# Minibinder variants against a DUF3768 protein

The target was a DUF3768 domain-containing protein from Alphaproteobacteria.

Target sequence: MAATAYQTVEPGQADYALIGQQNDAFRKGLPEGGEGIIVQTTAIDDMGPSYVAACLAQIVAYDDFTEDNDPHGTREMGFMEIMGRKVWFKIDLYDENYKYGTSAPTDLSKTRRVLTILFPSDY

Starting binder: PPRFVVKDEMTAREIGQNLFLFIQENIPESLYREIAQSPEILDEIYKRFLVFMEEERERQARER

Computed backbone of the complex, before any changes:
Amino acid sequence: MAATAYQTVEPGQADYALIGQQNDAFRKGLPEGGEGIIVQTTAIDDMGPSYVAACLAQIVAYDDFTEDNDPHGTREMGFMEIMGRKVWFKIDLYDENYKYGTSAPTDLSKTRRVLTILFPSDY
Amino acid sequence: PPRFVVKDEMTAREIGQNLFLFIQENIPESLYREIAQSPEILDEIYKRFLVFMEEERERQARER
């Protein structure tokens, strides 16, 4: 049993489905995704405001997760094509100070999300 | 305060985020995938956004 003797989820074991639901909510701007920020690389910014808006719109609408590209169901990384160029997003889970990775990924009060928009070459 | 704040100089990032807000106000989410893939559609949306911002700028000046 990965949890303590009392049938609870052990700290450090992810509830992948719940993390996925929270990641979906976050990129859609819903409160069930908790607190966080969205950033983009300088290369994405350099494409201009219409391109940034296109990226944001597709991130909200994105649902192309498969068992092959998202094997744990955490929905933390997406692979898009925007106007003929590959663009990725990734969601990283930090502690409440954005300093370290979260120790409690499903606890929205202790977790802060950073969604980054980037070209593969920025990775 | 108005949702679309008109500034004398805006960064590309600020313009893009305001444009996305304009899209959210005027375009159903079911179409976001299509507009993200079509430079022609996005260019037309951008032209309408610029007209809207100029009208908003003019409206605010007349209301002073």
């Amino acid at each position: 049993m990965a949890a303590t003797a009392y049938q609870t989820v052990e700290p450090g074991q992810a509830d992948y489905a719940l993390i996925g639901q929270q990641n979906d909510a976050f990129r859609k701007g819903l409160p069930e995704g908790g607190e966080g920020i969205i950033v983009q690389t300088t290369a994405i910014d350099d494409m201009g405001p219409s391109y940034v808006a296109a990226c944001l719109a597709q991130i909200v609408a994105y649902d192309d997760f498969t068992e092959d590209n998202d094997p744990h169901g955490t929905r933390e990384m997406g692979f898009m094509e925007i106007m003929g160029r590959k663009v990725w997003f990734k969601i990283d889970l930090y502690d409440e100070n954005y300093k370290y990775g979260t120790s409690a990924p499903t606890d929205l009060s202790k977790t802060r999300r950073v969604l980054t928009i980037l070209f593969p070459s920025d990775y | 305060p108005p949702r679309f704040v008109v500034k004398d100089e805006m960064t590309a990032r600020e313009i893009g985020q305001n444009l996305f807000l304009f899209i959210q106000e005027n375009i159903p989410e079911s179409l976001y995938r299509e507009i993200a893939q079509s430079p022609e559609i996005l260019d037309e949306i951008y032209k309408r956004f610029l007209v809207f911002m100029e009208e908003e700028r003019e409206r605010q000046a007349r209301e002073r």

All structures and outcomes here were predicted by a model, and experiments might show otherwise.

## 1. G16L and E29L

In the starting binder, which served as the first reference, Gly16 on helix 1 grazed target Pro49 and Ala53. Binder Glu29 on helix 2 formed a salt bridge with target Lys28 and touched Val60. Changing both to leucine was strongly disfavored by the calculation. The candidate could not be placed reliably on the target; crowding at position 16 or loss of the charge pair could have been responsible.

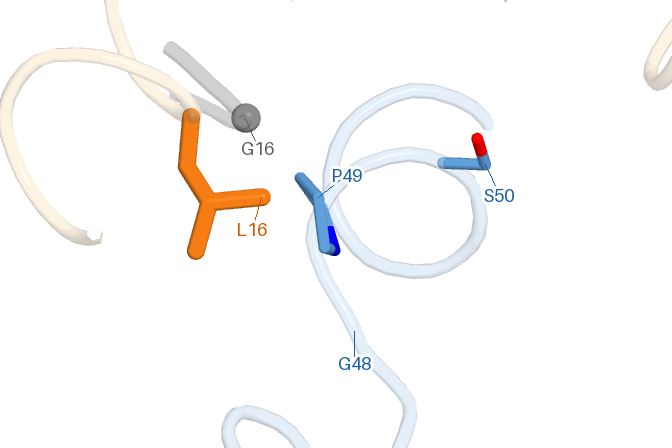
G16L overlaid on the reference pose near target Gly48, Pro49 and Ser50, with the old side chain gray, the new one orange and target residues blue. Dashes in these pictures mark polar contacts in a single prediction; the text counts only contacts that most of the models share.

## 2. Y32I

Binder Tyr32, on helix 2, rested against target Ala57 and Val60. With isoleucine there, predicted binding was greatly reduced. No dependable binding geometry emerged, perhaps because a shorter, branched side chain could not cover the surface the ring had covered.

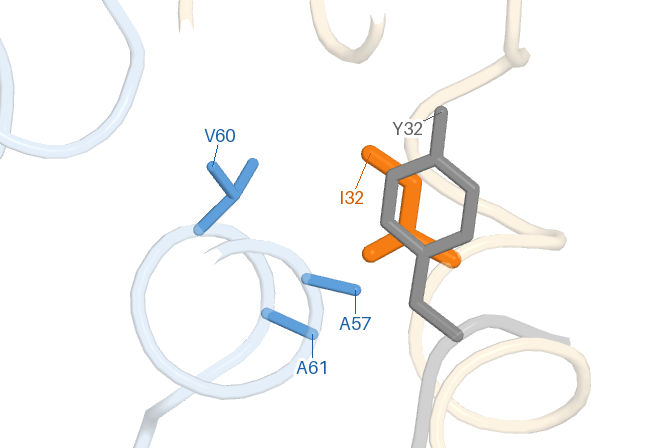
Y32I beside target Ala57, Val60 and Ala61.

## 3. F20V

Valine replaced binder Phe20, which reached from helix 1 to Ala53, Leu56, Ala57 and Val60 on a target helix. The candidate ranked far worse, and its position was uncertain. Valine, though hydrophobic, was probably too small to span this patch.

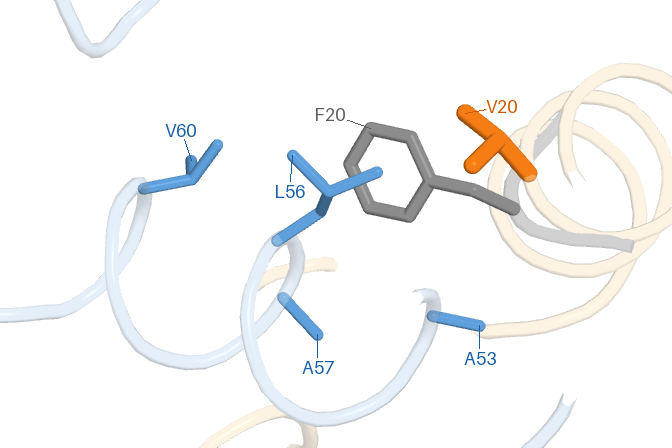
F20V overlaid on the reference pose, with target Ala53, Leu56, Ala57 and Val60.

## 4. R33P

Arg33 on binder helix 2 formed salt bridges with target Asp63 and Asp64. Its mutation to proline was strongly favored by the calculation, and the candidate became the reference.

Pro33 lay against target Ala61. Binder Ala36 moved from target Ala54 to Gln58 and gained a backbone-to-backbone hydrogen bond with Met83. A compact nonpolar residue may have let the helix seat better, outweighing the charge pairs, which often contribute little when exposed to water.

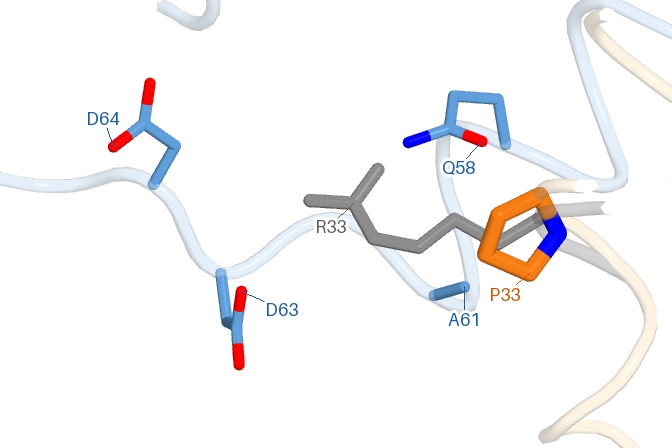
R33P near target Gln58, Ala61, Asp63 and Asp64.

## 5. L19Q and P39V

Binder Leu19 on helix 1 touched target Ser50 and Ala53, while Pro39 on binder helix 3 touched target Met83. With glutamine and valine in their places, the candidate was far less likely to bind, by the model. Its docking was unresolved. Either a polar group at a largely nonpolar contact or a disturbed start to helix 3 might have caused this.

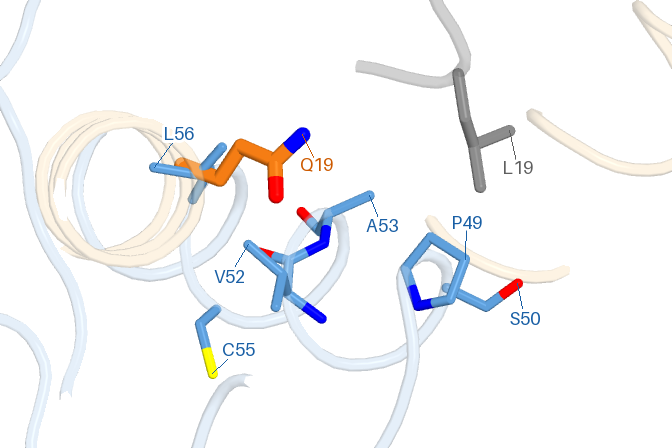
L19Q overlaid on the reference pose, with target residues including Ser50 and Ala53.

## 6. E25D

Glu25 on binder helix 1 had no lasting contact with the target. Shortening it to aspartate left predicted binding essentially unchanged, and the reference was kept.

Asp25 found no steady partner either, which probably explained the tolerance. Elsewhere, binder Ala36 and Leu42 both met target Ala54, while the first lost its hydrogen bond with target Met83 and the second its contact with Ser50.

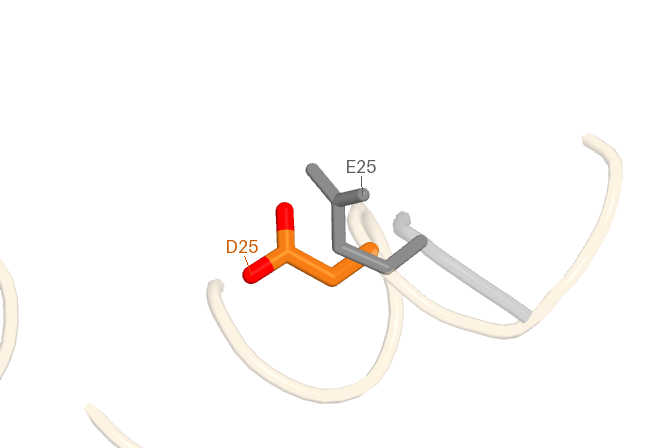
E25D, with no target residue near enough to be drawn.

## 7. F20I and E29F

In the reference, binder Phe20 covered target Leu56, Ala57 and Val60, and binder Glu29 also touched Val60. Isoleucine at 20 with phenylalanine at 29 was predicted to be severely damaging. The model settled on no clear arrangement. Losing the Phe20 ring was a plausible cause given F20V, although the bulk at 29 could have contributed.

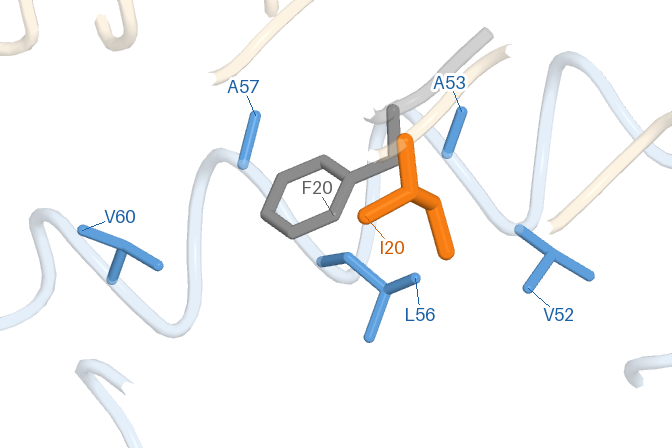
F20I overlaid on the reference pose, with target Val52, Ala53, Leu56, Ala57 and Val60.

## 8. Y32P

Proline replaced binder Tyr32, whose ring lay over target Ala57 and Val60. This ranked far worse and gave no trustworthy complex. Proline had suited the neighboring position, but here it removed an aromatic contact and may also have distorted helix 2 by placing two prolines in a row.

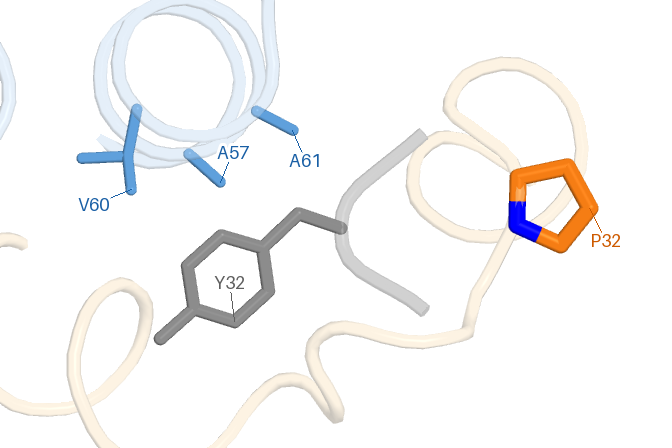
Y32P overlaid on the reference pose, with target Ala57, Val60 and Ala61.

## 9. F20D

Binder Phe20, in contact with target Leu56, Ala57 and Val60, was changed to aspartate. Predicted binding was sharply reduced, and the binder's placement was unreliable. Besides losing the ring, the candidate would probably have paid heavily to bury a charge against nonpolar side chains.

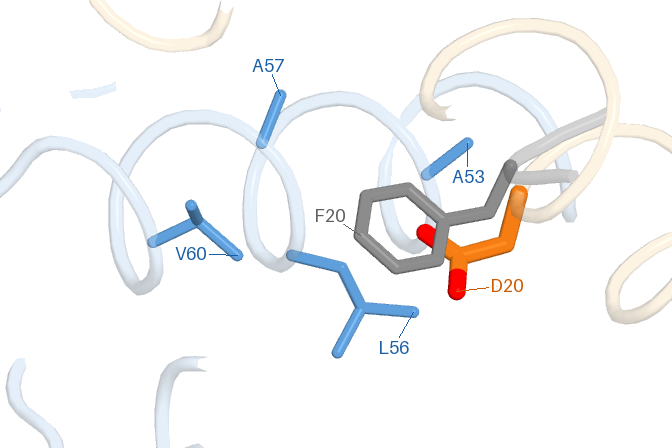
F20D overlaid on the reference pose, with target Ala53, Leu56, Ala57 and Val60.

## 10. A12L and A36V

Ala12 on binder helix 1 just brushed target Pro49. Binder Ala36 touched target Gln58 and shared a backbone hydrogen bond with Met83. Enlarging them to leucine and valine was predicted to be tolerated, with no clear advantage, so neither was carried forward.

Leu12 made fuller contact with target Pro49, and Val36 met target Ala54 and Gln58 but lacked the hydrogen bond. Binder Phe20 and Tyr32 gained target Ala53 and Ala61, respectively, while binder Leu42 left target Ser50. The gains and losses may have canceled.

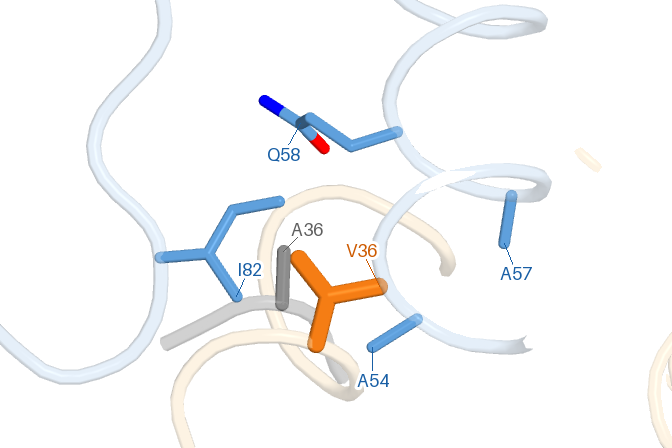
A36V among target Ala54, Ala57, Gln58 and Ile82.

## 11. R13G and I45L

Arg13 on binder helix 1 formed a salt bridge with target Asp45, whereas Ile45 on binder helix 3 had no consistent target partner. With glycine at 13 and leucine at 45, predicted binding was greatly improved, and both mutations entered the reference.

Gly13 only skimmed target Gln40, Asp45 and Val52, and Leu45 stayed off the interface. Binder Ala12, Phe20 and Ala36 gained target Gly48, Ala53 and Ala54, respectively. The Ala36 hydrogen bond was lost, as were the contacts of binder Glu29 and Leu42 with target Val60 and Ser50. Removing the long arginine plausibly let helix 1 sit closer, but neither mutation was tested alone.

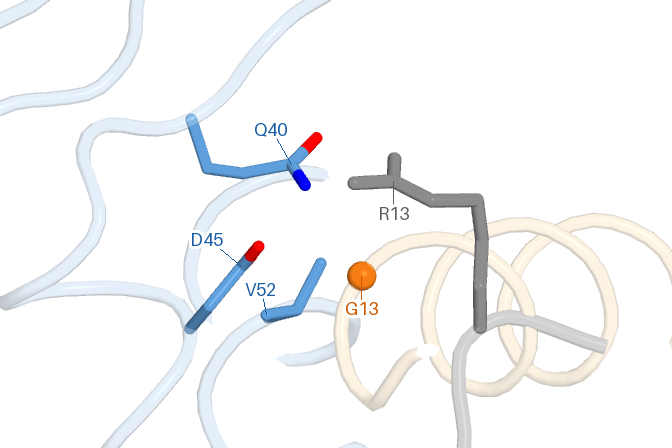
R13G near target Gln40, Asp45 and Val52.

## 12. G13S and Q37F

Serine replaced binder Gly13, which lay lightly against target Gln40, Asp45 and Val52. Phenylalanine replaced Gln37 on binder helix 2, which hydrogen-bonded to the backbone of target Glu81 and Met83. The calculation strongly disfavored the pair.

Ser13 gained a hydrogen bond to target Gln40, but Phe37 hardly reached the former partners of the glutamine. Binder Gln17 lost its bond to the target Ile38 backbone, and binder Ala36 and Leu42 left target Ala54, although the Glu29 salt bridge and Ala36 backbone bond returned. A likely cost was that a phenyl ring cannot replace an amide's hydrogen bonds; serine may also have displaced helix 1.

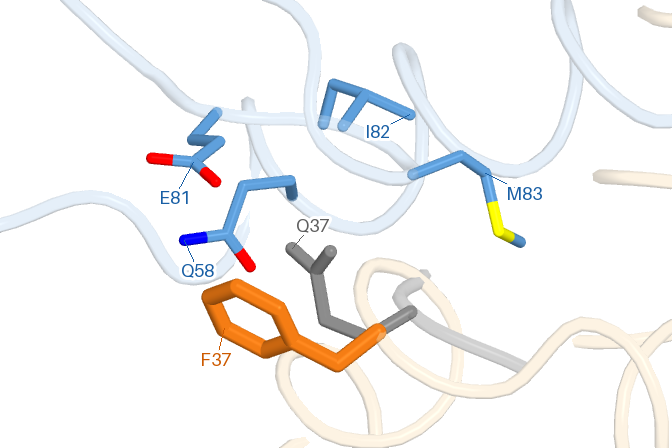
Q37F beside target Gln58, Glu81, Ile82 and Met83.

## 13. A12Y and P39Y

Binder Ala12 touched target Gly48 and Pro49, and binder Pro39 touched target Met83. The candidate with tyrosine at both positions ranked worse.

Both tyrosines kept these partners, Tyr12 added target Asp45, and binder Gln17 reached target Leu56. The contacts therefore did not explain the decline. Proline may have helped to shape the start of helix 3.

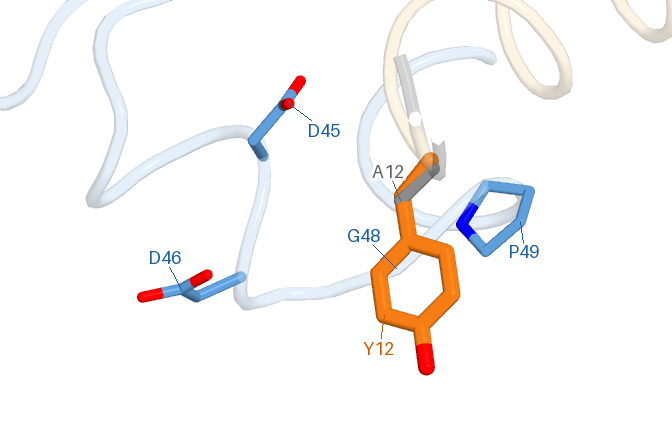
A12Y near target Asp45, Asp46, Gly48 and Pro49.

## 14. G13R and Q17R

Binder Gly13 sat near target Gln40, Asp45 and Val52. One turn along helix 1, Gln17 leaned on target Ile38 and hydrogen-bonded to its backbone and to Gln40. Arginine at both positions was predicted to be highly damaging.

Arg13 met target Val39 and Gln40 without regaining the Asp45 salt bridge. Arg17 merely grazed Ile38, and binder Ala12 lost target Gly48 and Pro49. The long side chains probably pushed this end of helix 1 away while giving up the glutamine's hydrogen bonds.

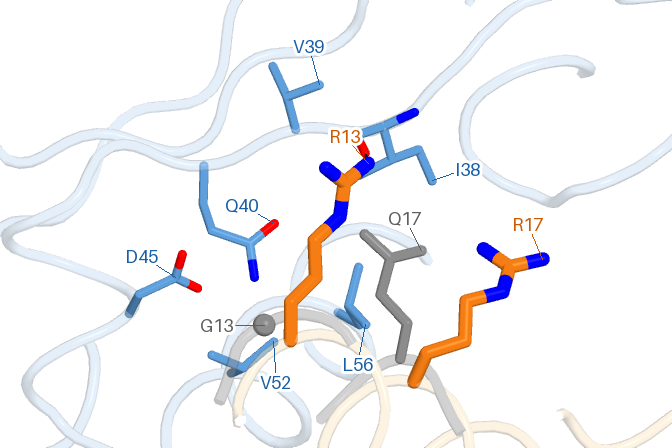
Q17R and G13R with target Ile38, Val39, Gln40, Asp45, Val52 and Leu56.

## 15. L42Y

Leu42 on binder helix 3 touched target Ala54. Tyrosine there made the candidate much less likely to bind, by the model.

Tyr42 nevertheless contacted target Ser50, Ala53 and Ala54 and hydrogen-bonded to the backbone of both alanines. Binder Gln17 and Glu29 also gained contacts, while binder Ala36 lost target Ala54. These changes offered no clear explanation, though the larger ring may have strained the fit between the helices.

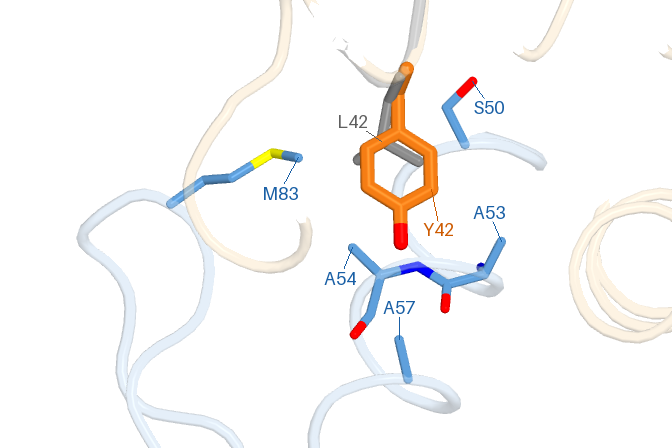
L42Y among target Ser50, Ala53, Ala54, Ala57 and Met83.

## 16. G13K and P39M

Lysine replaced binder Gly13, next to target Gln40, Asp45 and Val52, and methionine replaced binder Pro39, against target Met83. The candidate ranked far worse, with no well-defined docking. Lysine may have lacked room despite the nearby negative charge, but its effect could not be separated from losing the proline.

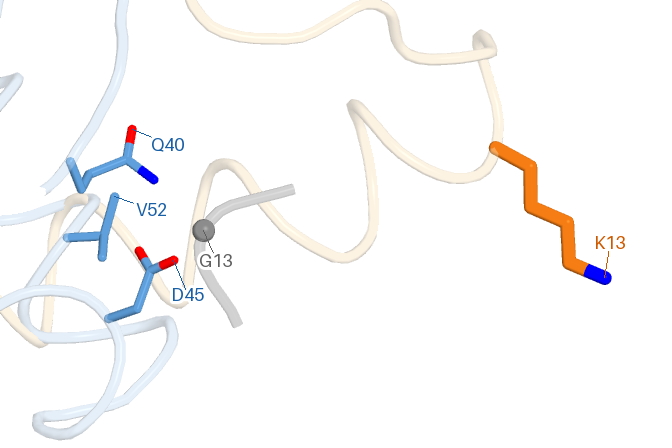
G13K overlaid on the reference pose, with target Gln40, Asp45 and Val52.

## 17. E25D and Y32F

Binder Glu25 still lacked a steady target contact, and binder Tyr32 still lay over target Ala57 and Val60. Changing them to aspartate and phenylalanine was predicted to be advantageous, and this candidate became the reference.

Phe32 kept both partners, Asp25 remained off the interface, and binder Glu29 regained target Val60. Since E25D alone had been neutral in an earlier reference, Y32F was the likelier contributor. A ring without the hydroxyl may have better matched this nonpolar surface.

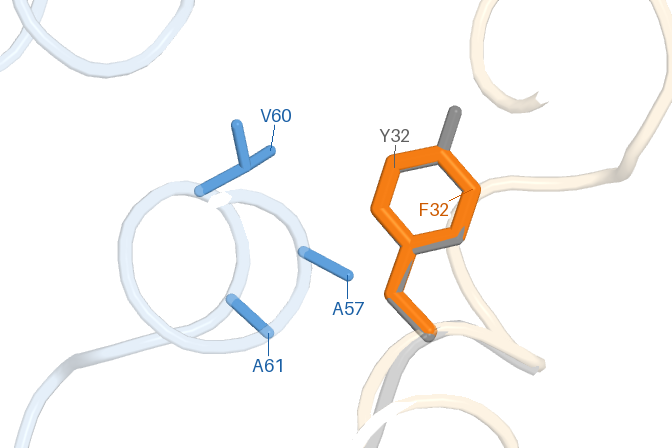
Y32F beside target Ala57, Val60 and Ala61.

## 18. F20N and L42H

Binder Phe20 spanned target Ala53, Leu56, Ala57 and Val60, and binder Leu42 touched target Ala54. With asparagine and histidine in their places, predicted binding was greatly reduced. No reliable complex was obtained, probably because polar side chains suited this hydrophobic helix face poorly.

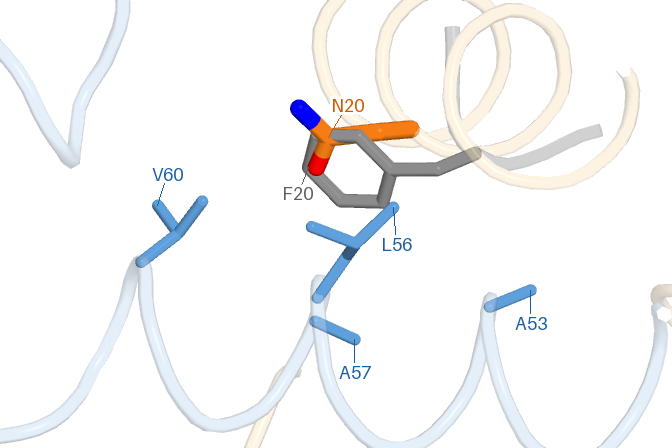
F20N near target Ala53, Leu56, Ala57 and Val60.

## The final design

Candidate 17 was the best overall and ranked far better than the start. It carried R13G, E25D, Y32F, R33P and I45L, and its interface was predicted with confidence.

Final binder: PPRFVVKDEMTAGEIGQNLFLFIQDNIPESLFPEIAQSPEILDELYKRFLVFMEEERERQARER

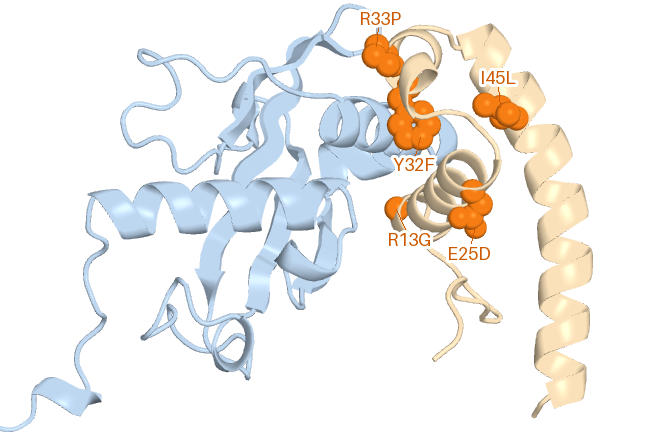
The final complex, with the target pale blue, the binder pale orange and side chains that differ from the start as orange spheres.

## What the target wanted from a binder

The predictions favored nonpolar coverage of the target helix from Pro49 to Ala61. At its center lay two binder rings, Phe20 over target Ala53, Leu56, Ala57 and Val60, and Phe32 over Ala57 and Val60. Every candidate lacking a ring at either position ranked far worse, even with a hydrophobic substitute. Binder Ile15, Leu19 and Leu42 added aliphatic contacts, and Pro33 against target Ala61 was preferred to a salt-bridging arginine.

Small residues were favored where binder helix 1 approached the target. Gly13, whose backbone hydrogen-bonded to target Asp45 in the final model, was the main example, although it was always changed alongside another position. Alanine sufficed at binder positions 12 and 36, where leucine and valine together were tolerated.

On the flanks, the preferred designs kept binder Gln17 bonded to target Gln40 and the Ile38 backbone, binder Gln37 bonded to the backbone of target Glu81 and Met83, and binder Pro39 against Met83. This evidence also came from paired mutations.

The predictions argued against small or polar residues at binder position 20, tyrosine at 42 and, less certainly, added bulk at 13 or 16 or replacement of the flanking glutamines. Extra contacts and salt bridges did not in themselves improve predicted binding.